User: The target is a NIPSNAP domain-containing protein from Pseudomonadota.

Target sequence: MYVEERMYRLKPGTAADYLKCYENEGMKIQLKHLPHMVGYYFTEVGTLNMVVHMWAYESLDQRERCRAAMYADPAWNAYLEKSRGFLETQETRMMKCAPFFVERLKKMLAAVA

Starting antibody Fv: VH: EVQLVESGGGLVQPKGSLKLSCAASGFNFENLGMNWVRQAPGKGLEWVARIYDEEDGYVTYYADSVKDRFTISRDDSQSMLYLQMNNLKTEDTAMYYCVRYAFEYWGQGTSVTVSS VL: DIQMTQSPASLSASVGETVTITCRASGNIYNVLAWFQQKQGKSPQLLVYNADNLLDGVPSRFSGSGSGTQYSLKINSLQPEDFGSYYCQHNEYKYATFGGGTKLEIK

Co-folded model of the target and the binder:
Amino acid sequence: MYVEERMYRLKPGTAADYLKCYENEGMKIQLKHLPHMVGYYFTEVGTLNMVVHMWAYESLDQRERCRAAMYADPAWNAYLEKSRGFLETQETRMMKCAPFFVERLKKMLAAVA
Amino acid sequence: EVQLVESGGGLVQPKGSLKLSCAASGFNFENLGMNWVRQAPGKGLEWVARIYDEEDGYVTYYADSVKDRFTISRDDSQSMLYLQMNNLKTEDTAMYYCVRYAFEYWGQGTSVTVSS
Amino acid sequence: DIQMTQSPASLSASVGETVTITCRASGNIYNVLAWFQQKQGKSPQLLVYNADNLLDGVPSRFSGSGSGTQYSLKINSLQPEDFGSYYCQHNEYKYATFGGGTKLEIK
């Protein structure tokens, strides 16, 4: 089981507008294509103007398939056209779930499904 | 209204060069990847090249048939997509389309004829 | 690289008939498949994305289906404006691949 952490640095003062744009226009589309949102956060203290969100996959192949389908959706591209202007940088980190957390994560994901 | 308007096509001799342009309007061009697709007379569609936006590092990819001869580029300040075509061959004769990333919007095309 | 094989290459049909065009991928493409219509002298237009999602404004007589390596476009009750060429397409991060096309002609 893999967890992808995506880290966006936003233009100063735009985090609330980004989150509103995502909630109103992007989130439903993304949830249609990606199997498991693990978390979606923004910085309160420390490095400001950061959004961090995480997605779980059974395999790297599943990640590639799901993301390919998302980018093939014209509605997602319409959302990106509006939303990418908020970003200064983006990073991604592909992680494995620690052995002791695997069953806990599975229960958490099943409870919201 | 999203618009993609190609220009720069014409008649050119084999081994010659030509640069195609695509003027984009009605959307935030700088936020999306773009493609070139071509269609030889009476033939099917062939994907030619892709360029990603700045957030994805302006990464480019090419069909094997045009690799090392064609260069895709963009100017986000002018909302322009380009295709530099070098060492042209008769099999490059086609209508060339400027296409948005998900292939949801196509230009009208510009015609390129490579003939001696 | 994924290869797309589209059949038939040409098809003659009458107004009111139902036709089916097929597309086969050389490997599993997980429903990341689109269908395009191209009328004579015009640019292609997207009809279907992700195998079975109709783009807004496309008539409901069009439907896409399939999974794995085999996909179909069905056109019920053909209208005069449906004649032209049809292409399937698979999109990946690096490359896109079109099928060879199907020319749909009036009988």

Advisor: Every structure and outcome here comes from a computational prediction, and none is measured in an experiment.

User: Numbering sequentially along each chain, the first step is heavy N28->D with heavy N31->L. How does it affect binding?

Advisor: Unfavourably: predicted binding suffers. Neither the starting design nor this variant is placed reliably on the target, so contacts cannot explain the cost of trading these CDR-H1 asparagines for an acid and a hydrophobic residue. The starting design remains the current lead.

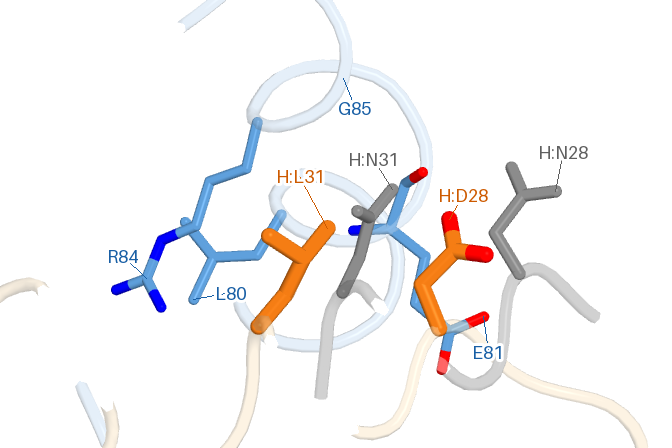
Heavy N28->D and N31->L are shown near target L80, E81, R84 and G85, with old side chains gray, new ones orange and target residues blue. Dashes in these pictures mark polar contacts in a single prediction; a bond that most other predictions lack is treated as absent in the text.

User: Will the target be bound less tightly after heavy N31->D alone?

Advisor: Yes, less tightly, according to the prediction. Aspartate keeps the shape of asparagine but adds a negative charge and gives up a hydrogen bond donor. Either could matter, though the binding geometry is still too uncertain to tell. The replacement is dropped.

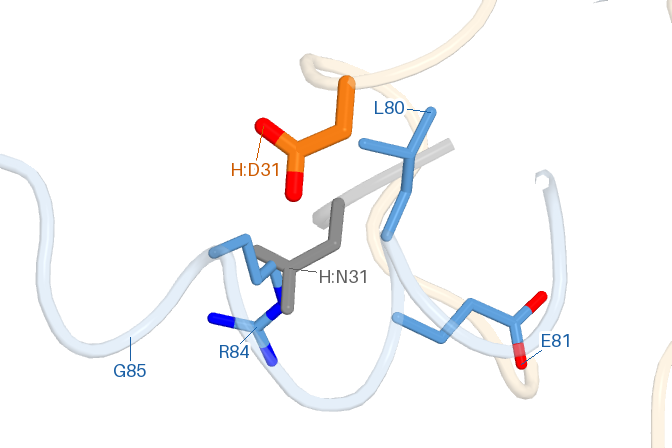
Heavy N31->D is shown with target L80, E81, R84 and G85.

User: Does heavy E54->K weaken or strengthen the association?

Advisor: It strengthens the predicted association, and this variant becomes the current lead. The antibody now takes a defined position, yet heavy K54 in CDR-H2 makes no consistent contact with the target. Reversing a charge in a very acidic loop may help indirectly, but that is an inference.

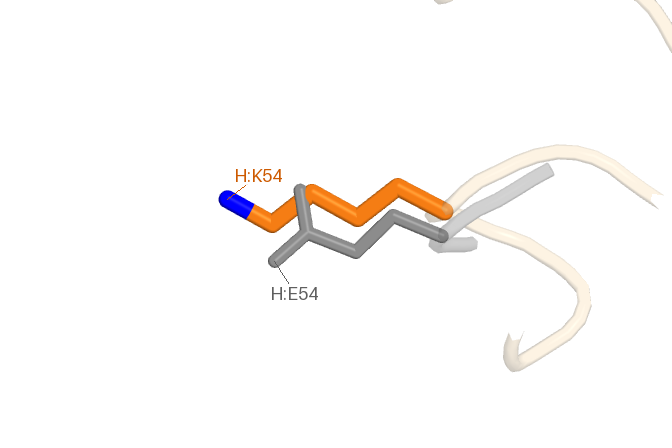
Heavy E54->K is shown with no target residue near enough to draw.

User: True or false: relative to the current lead, light Y30->Q with light V32->Y would favor binding.

Advisor: False; the pair is predicted to disfavor binding strongly and is discarded. In the current lead's CDR-L1, light Y30 rests against target R65, and light V32 against target A68 and A69. The variant has no dependable placement. Losing the ring beside the arginine or crowding the alanines could be responsible.

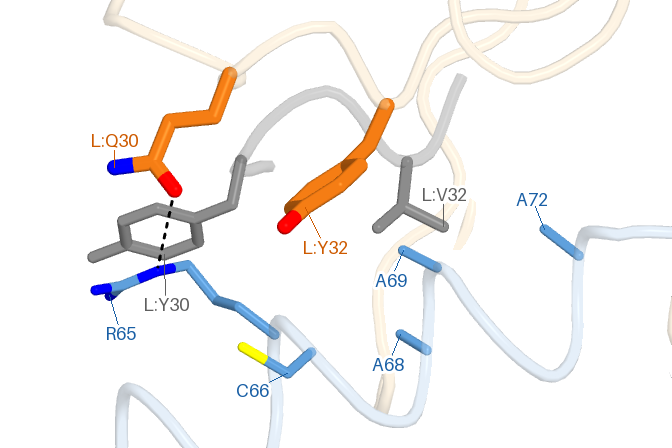
Light Y30->Q and V32->Y are shown with target R65, A68, A69 and A72.

User: Does the light N50->M variant bind more tightly than the current lead?

Advisor: No; modelled binding is far weaker. Light N50 in CDR-L2 touches target A69 and hydrogen bonds to its backbone. Methionine's side chain cannot donate such a bond, which may be why the complex becomes uncertain. The asparagine stays.

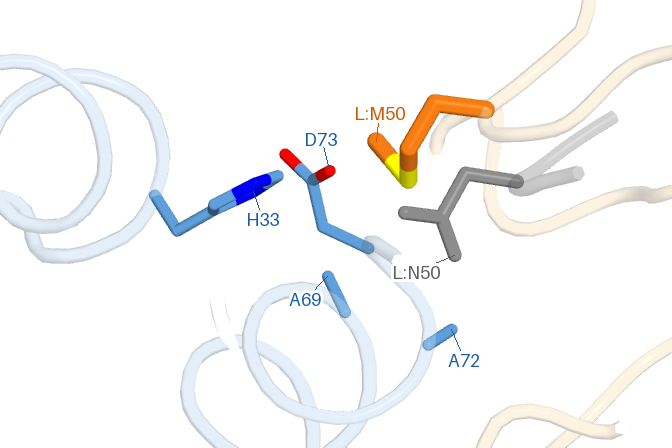
Light N50->M is shown with target H33, A69, A72 and D73.

User: Does heavy F27->L with light Y49->F reduce how well the binder holds on?

Advisor: Yes, the predicted hold is greatly reduced, so neither is kept. Heavy F27 lies against target E81, and the framework residue light Y49 against target D73 and P74. With the heavy ring and the light hydroxyl both gone, no clear binding arrangement emerges, and their effects cannot be separated.

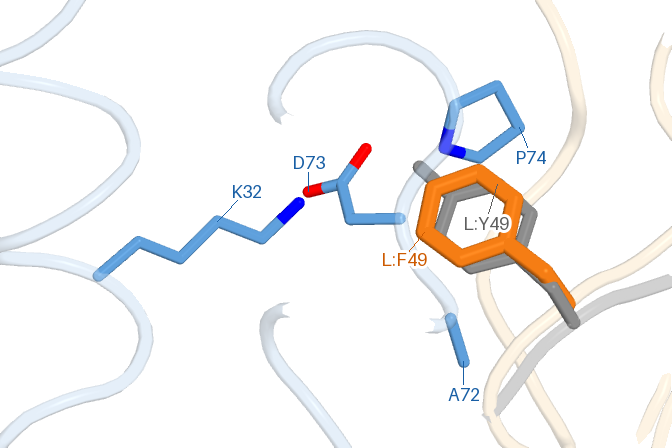
Light Y49->F is shown with target K32, A72, D73 and P74.

User: Characterise the effect of heavy L32->F with heavy Y101->L.

Advisor: Very unfavourable: computed binding falls sharply, and the current lead stands. Heavy L32 in CDR-H1 sits against target N77 and E81, while heavy Y101 in CDR-H3 meets target Y71. One side chain grows as the other shrinks, and the variant cannot be placed reliably, so this step alone singles out neither.

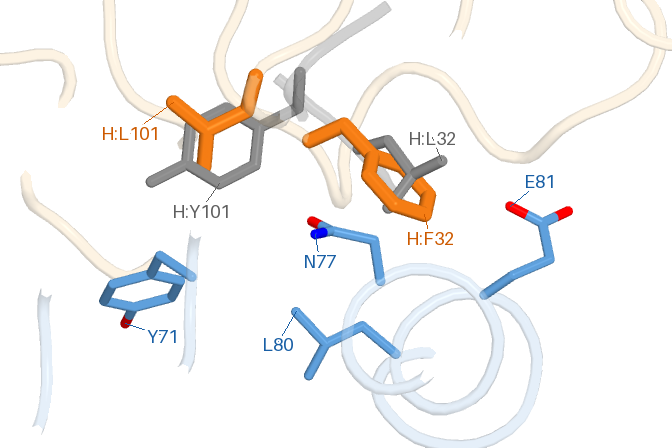
Heavy L32->F and Y101->L are shown with target Y71, N77, L80 and E81.

User: Will the target be bound less tightly after heavy D53->P?

Advisor: No, about equally tightly in the prediction. Heavy D53 packs against target R84 and forms a salt bridge with it, whereas proline only grazes that arginine. The contacts do not explain why the loss costs so little. With no clear gain, the aspartate stays.

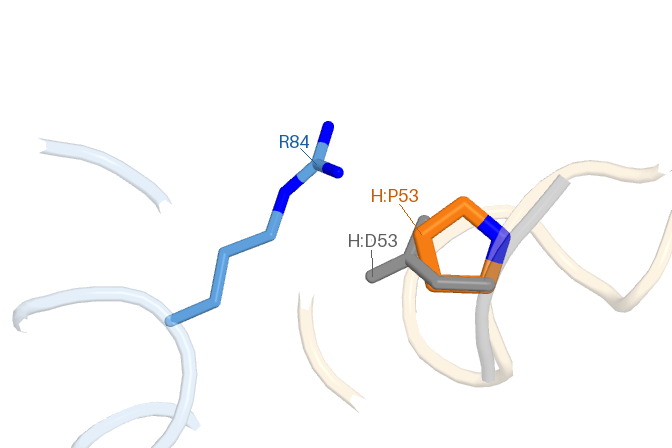
Heavy D53->P is shown with target R84.

User: Does heavy L32->Y weaken or strengthen the association?

Advisor: It weakens the modelled association greatly and is not kept. Leucine's fit against target N77 and E81 gives way to an uncertain complex. A large, rigid ring may be hard to accommodate against this helical surface, which would also fit the earlier phenylalanine variant.

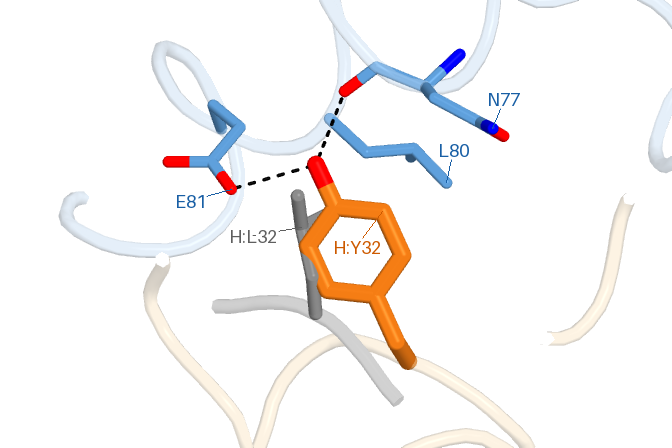
Heavy L32->Y is shown with target N77, L80 and E81.

User: True or false: heavy L32->Q would favor binding over the current lead.

Advisor: False; it is expected to disfavor binding heavily, so leucine stays. The antibody again loses its defined position over target N77 and E81. Glutamine is close to leucine in size but polar, so bulk alone seems an incomplete explanation, and hydrophobic character probably matters too.

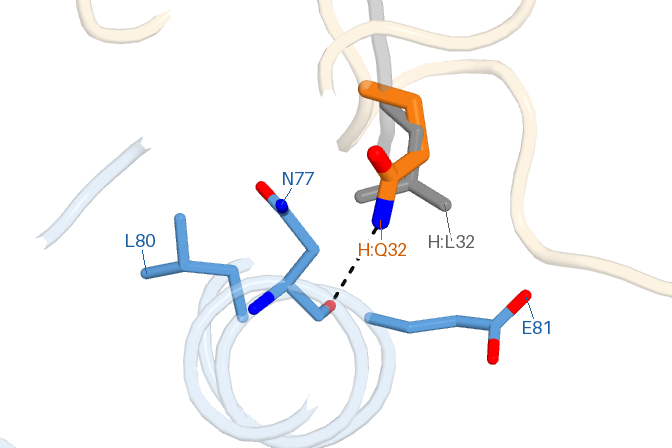
Heavy L32->Q is shown beside target N77, L80 and E81.

User: Does a variant with light Y30->H and light Y49->R bind more tightly than the current lead?

Advisor: No; predicted binding is much weaker, and both tyrosines stay. Light Y30 covers target R65, and light Y49 covers target D73 and P74, but the variant yields no trustworthy contacts. Arginine might seem suited to the target's aspartate, yet any attraction may be outweighed by lost tyrosine packing at either site.

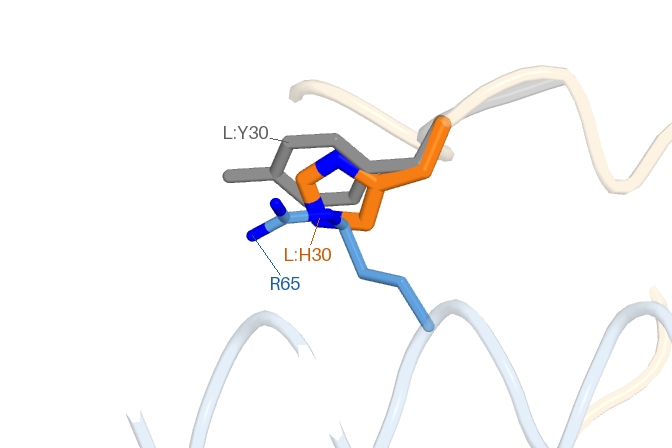
Light Y30->H is shown near target R65, with the variant laid onto the earlier design's pose.

User: Does heavy L32->P reduce the binder's hold?

Advisor: Yes, the computed hold is far poorer, and the current lead is unchanged. No settled arrangement replaces the packing against target N77 and E81. Proline has less reach and constrains the backbone. Taken together, the variants here suggest a need for leucine's particular nonpolar shape.

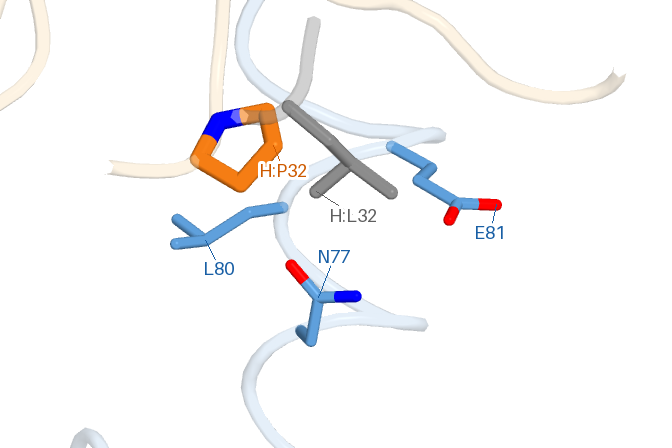
Heavy L32->P is shown near target N77, L80 and E81.

User: What is the effect of light V32->I with light N91->F?

Advisor: Favourable: predicted binding improves, and both join heavy K54 in the current lead. Light I32 keeps valine's contacts with target A68 and A69. In CDR-L3, light N91 has no consistent partner, whereas light F91 reaches target A72. Better nonpolar coverage of these alanines is a plausible reason, though neither replacement is tested alone.

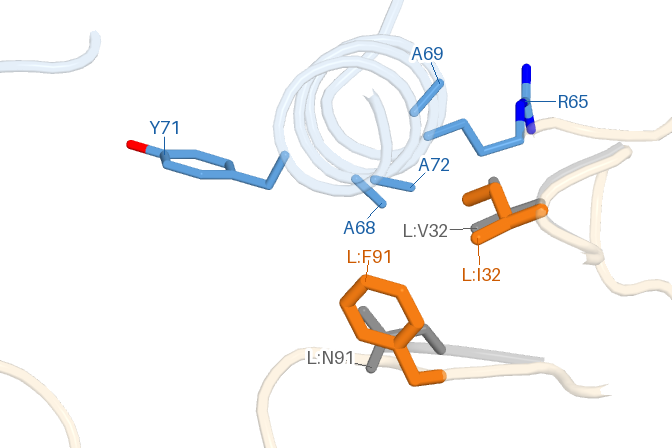
Light V32->I and N91->F are shown with target R65, A68, A69, Y71 and A72.

User: Will the target be bound less tightly after heavy E55->L?

Advisor: No, far more tightly by prediction, and the replacement is carried forward. Heavy E55 packs only against target R84. Leucine keeps that contact and extends to target L87 and T89, while neighbouring heavy D56 gains a hydrogen bond to target Q90. Despite the nearby arginine, this spot appears to reward hydrophobic packing more than negative charge.

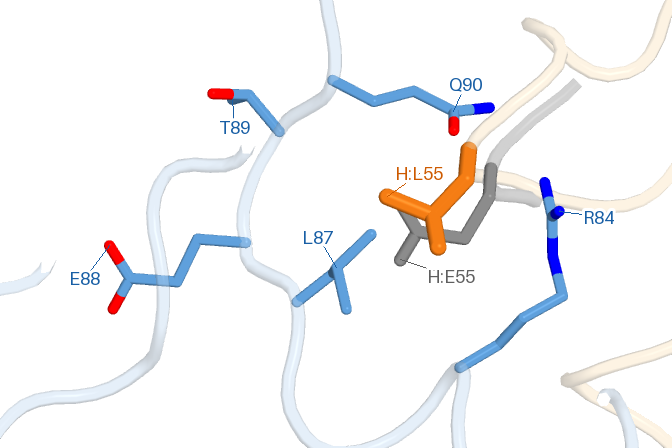
Heavy E55->L is shown with target R84, L87, E88, T89 and Q90.

User: Does heavy N28->K with heavy N31->R weaken or strengthen the association?

Advisor: It weakens the predicted association severely, so both asparagines stay. Heavy N28 uses its side chain to hydrogen bond with both the backbone and side chain of target E81. Lysine retains only packing and the bond from its own backbone, and heavy F27 also loses contact with target E81.

Heavy R31 keeps the asparagine's contacts, adding packing against target G85 and a backbone hydrogen bond to target R84. Heavy R100 gains a salt bridge with target E81, and heavy L55 reaches target Q90. These additions apparently cannot make up for the precise fit around target E81, although either replacement could be at fault.

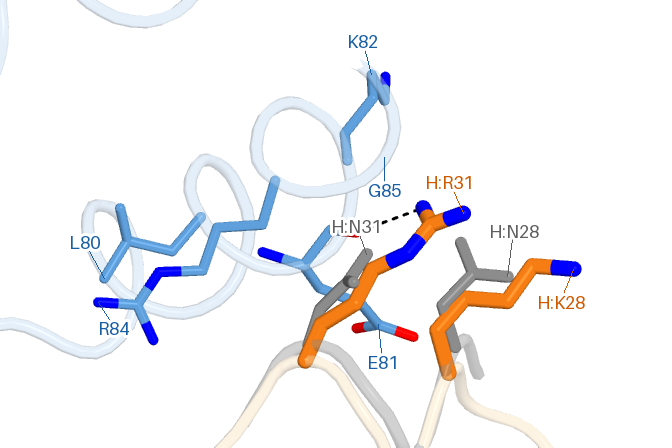
Heavy N28->K and N31->R are shown with target E81, K82, R84 and G85.

User: True or false: light N50->W would favor binding relative to the current lead.

Advisor: False; it disfavors modelled binding and is dropped. Tryptophan still touches target A69 and reaches target K32 and H33, but the hydrogen bond to the alanine's backbone disappears. Elsewhere, heavy L32, L55 and A102 gain packing against target N77, Q90 and A72, respectively. Together with the methionine result, this suggests that the small amide's bond is worth more than added surface.

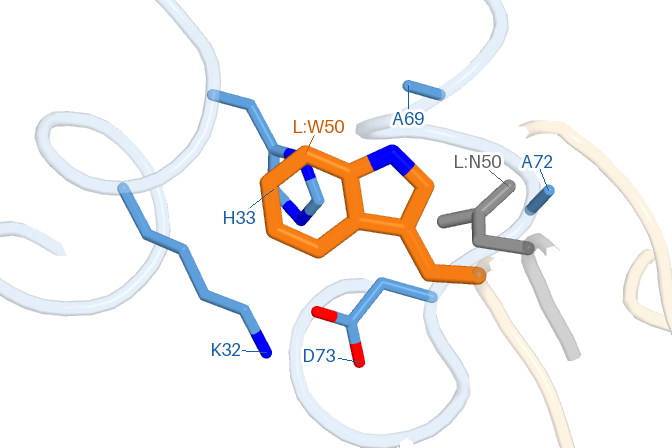
Light N50->W is shown with target K32, H33, A69, A72 and D73.

User: Does the variant with heavy Y101->L alone bind more tightly than the current lead?

Advisor: Yes, it is predicted to bind more tightly and becomes the current lead. Leucine meets target Y71 as tyrosine does. Heavy L32, D53 and L55 gain packing against target N77, R84 and Q90, respectively, while light I32 loses target A68. The smaller side chain may let the heavy loops settle closer. This also casts suspicion on heavy L32->F in the earlier pairing, though the surrounding design differs.

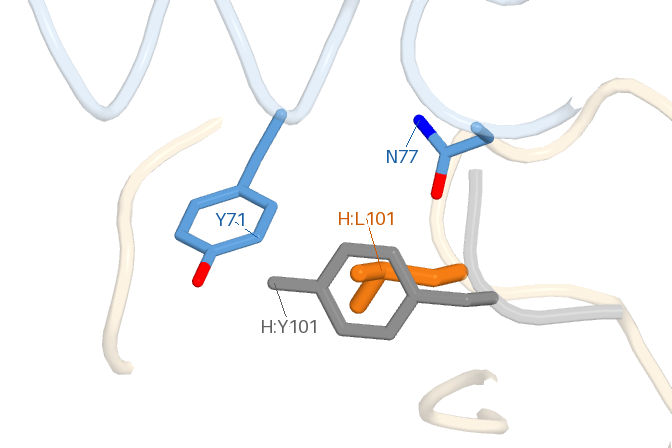
Heavy Y101->L is shown with target Y71 and N77.

User: Which design is best overall?

Advisor: It is the one carrying heavy E54->K, E55->L and Y101->L with light V32->I and N91->F. Its predicted binding is far better than the starting design's, and its interface is modelled with confidence.

Final design: VH: EVQLVESGGGLVQPKGSLKLSCAASGFNFENLGMNWVRQAPGKGLEWVARIYDKLDGYVTYYADSVKDRFTISRDDSQSMLYLQMNNLKTEDTAMYYCVRLAFEYWGQGTSVTVSS VL: DIQMTQSPASLSASVGETVTITCRASGNIYNILAWFQQKQGKSPQLLVYNADNLLDGVPSRFSGSGSGTQYSLKINSLQPEDFGSYYCQHFEYKYATFGGGTKLEIK

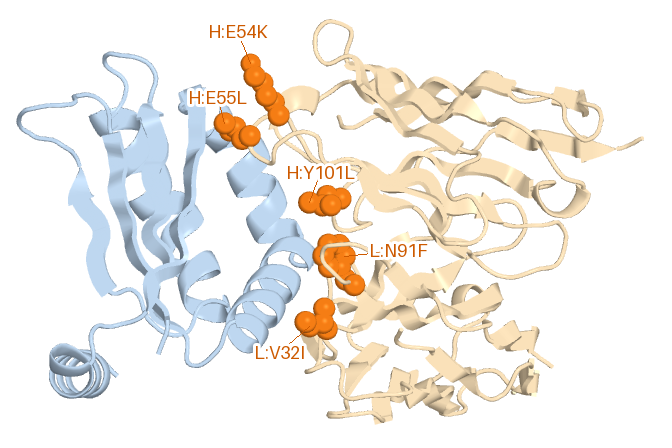
The whole final complex is shown with the target pale blue, the binder pale orange and side chains that differ from the start as orange spheres.

User: What does this target want from a binder?

Advisor: The predictions favor short polar side chains at the hydrogen bonding sites: heavy N28 and N31 at target E81, and light N50 at the backbone of target A69. Heavy D56 bonds to target Y71 and Q90 and forms a salt bridge with target R84, while the bridge from heavy D53 appears dispensable.

Around these, they favor well-fitted hydrophobic groups. Leucine suits heavy 32 against target N77 and E81, heavy 55 against target L87 and T89, and heavy 101 against target Y71. Light I32 and F91 together cover target A68, A69 and A72. Lysine is preferred to glutamate at heavy 54, even without a steady contact.

They argue against aromatic residues, glutamine or proline at heavy 32, large hydrophobic residues at light 50, and exchanging the heavy N28 and N31 pair for long basic side chains. They also favor keeping heavy F27 and light Y30 and Y49, although that evidence comes only from paired replacements.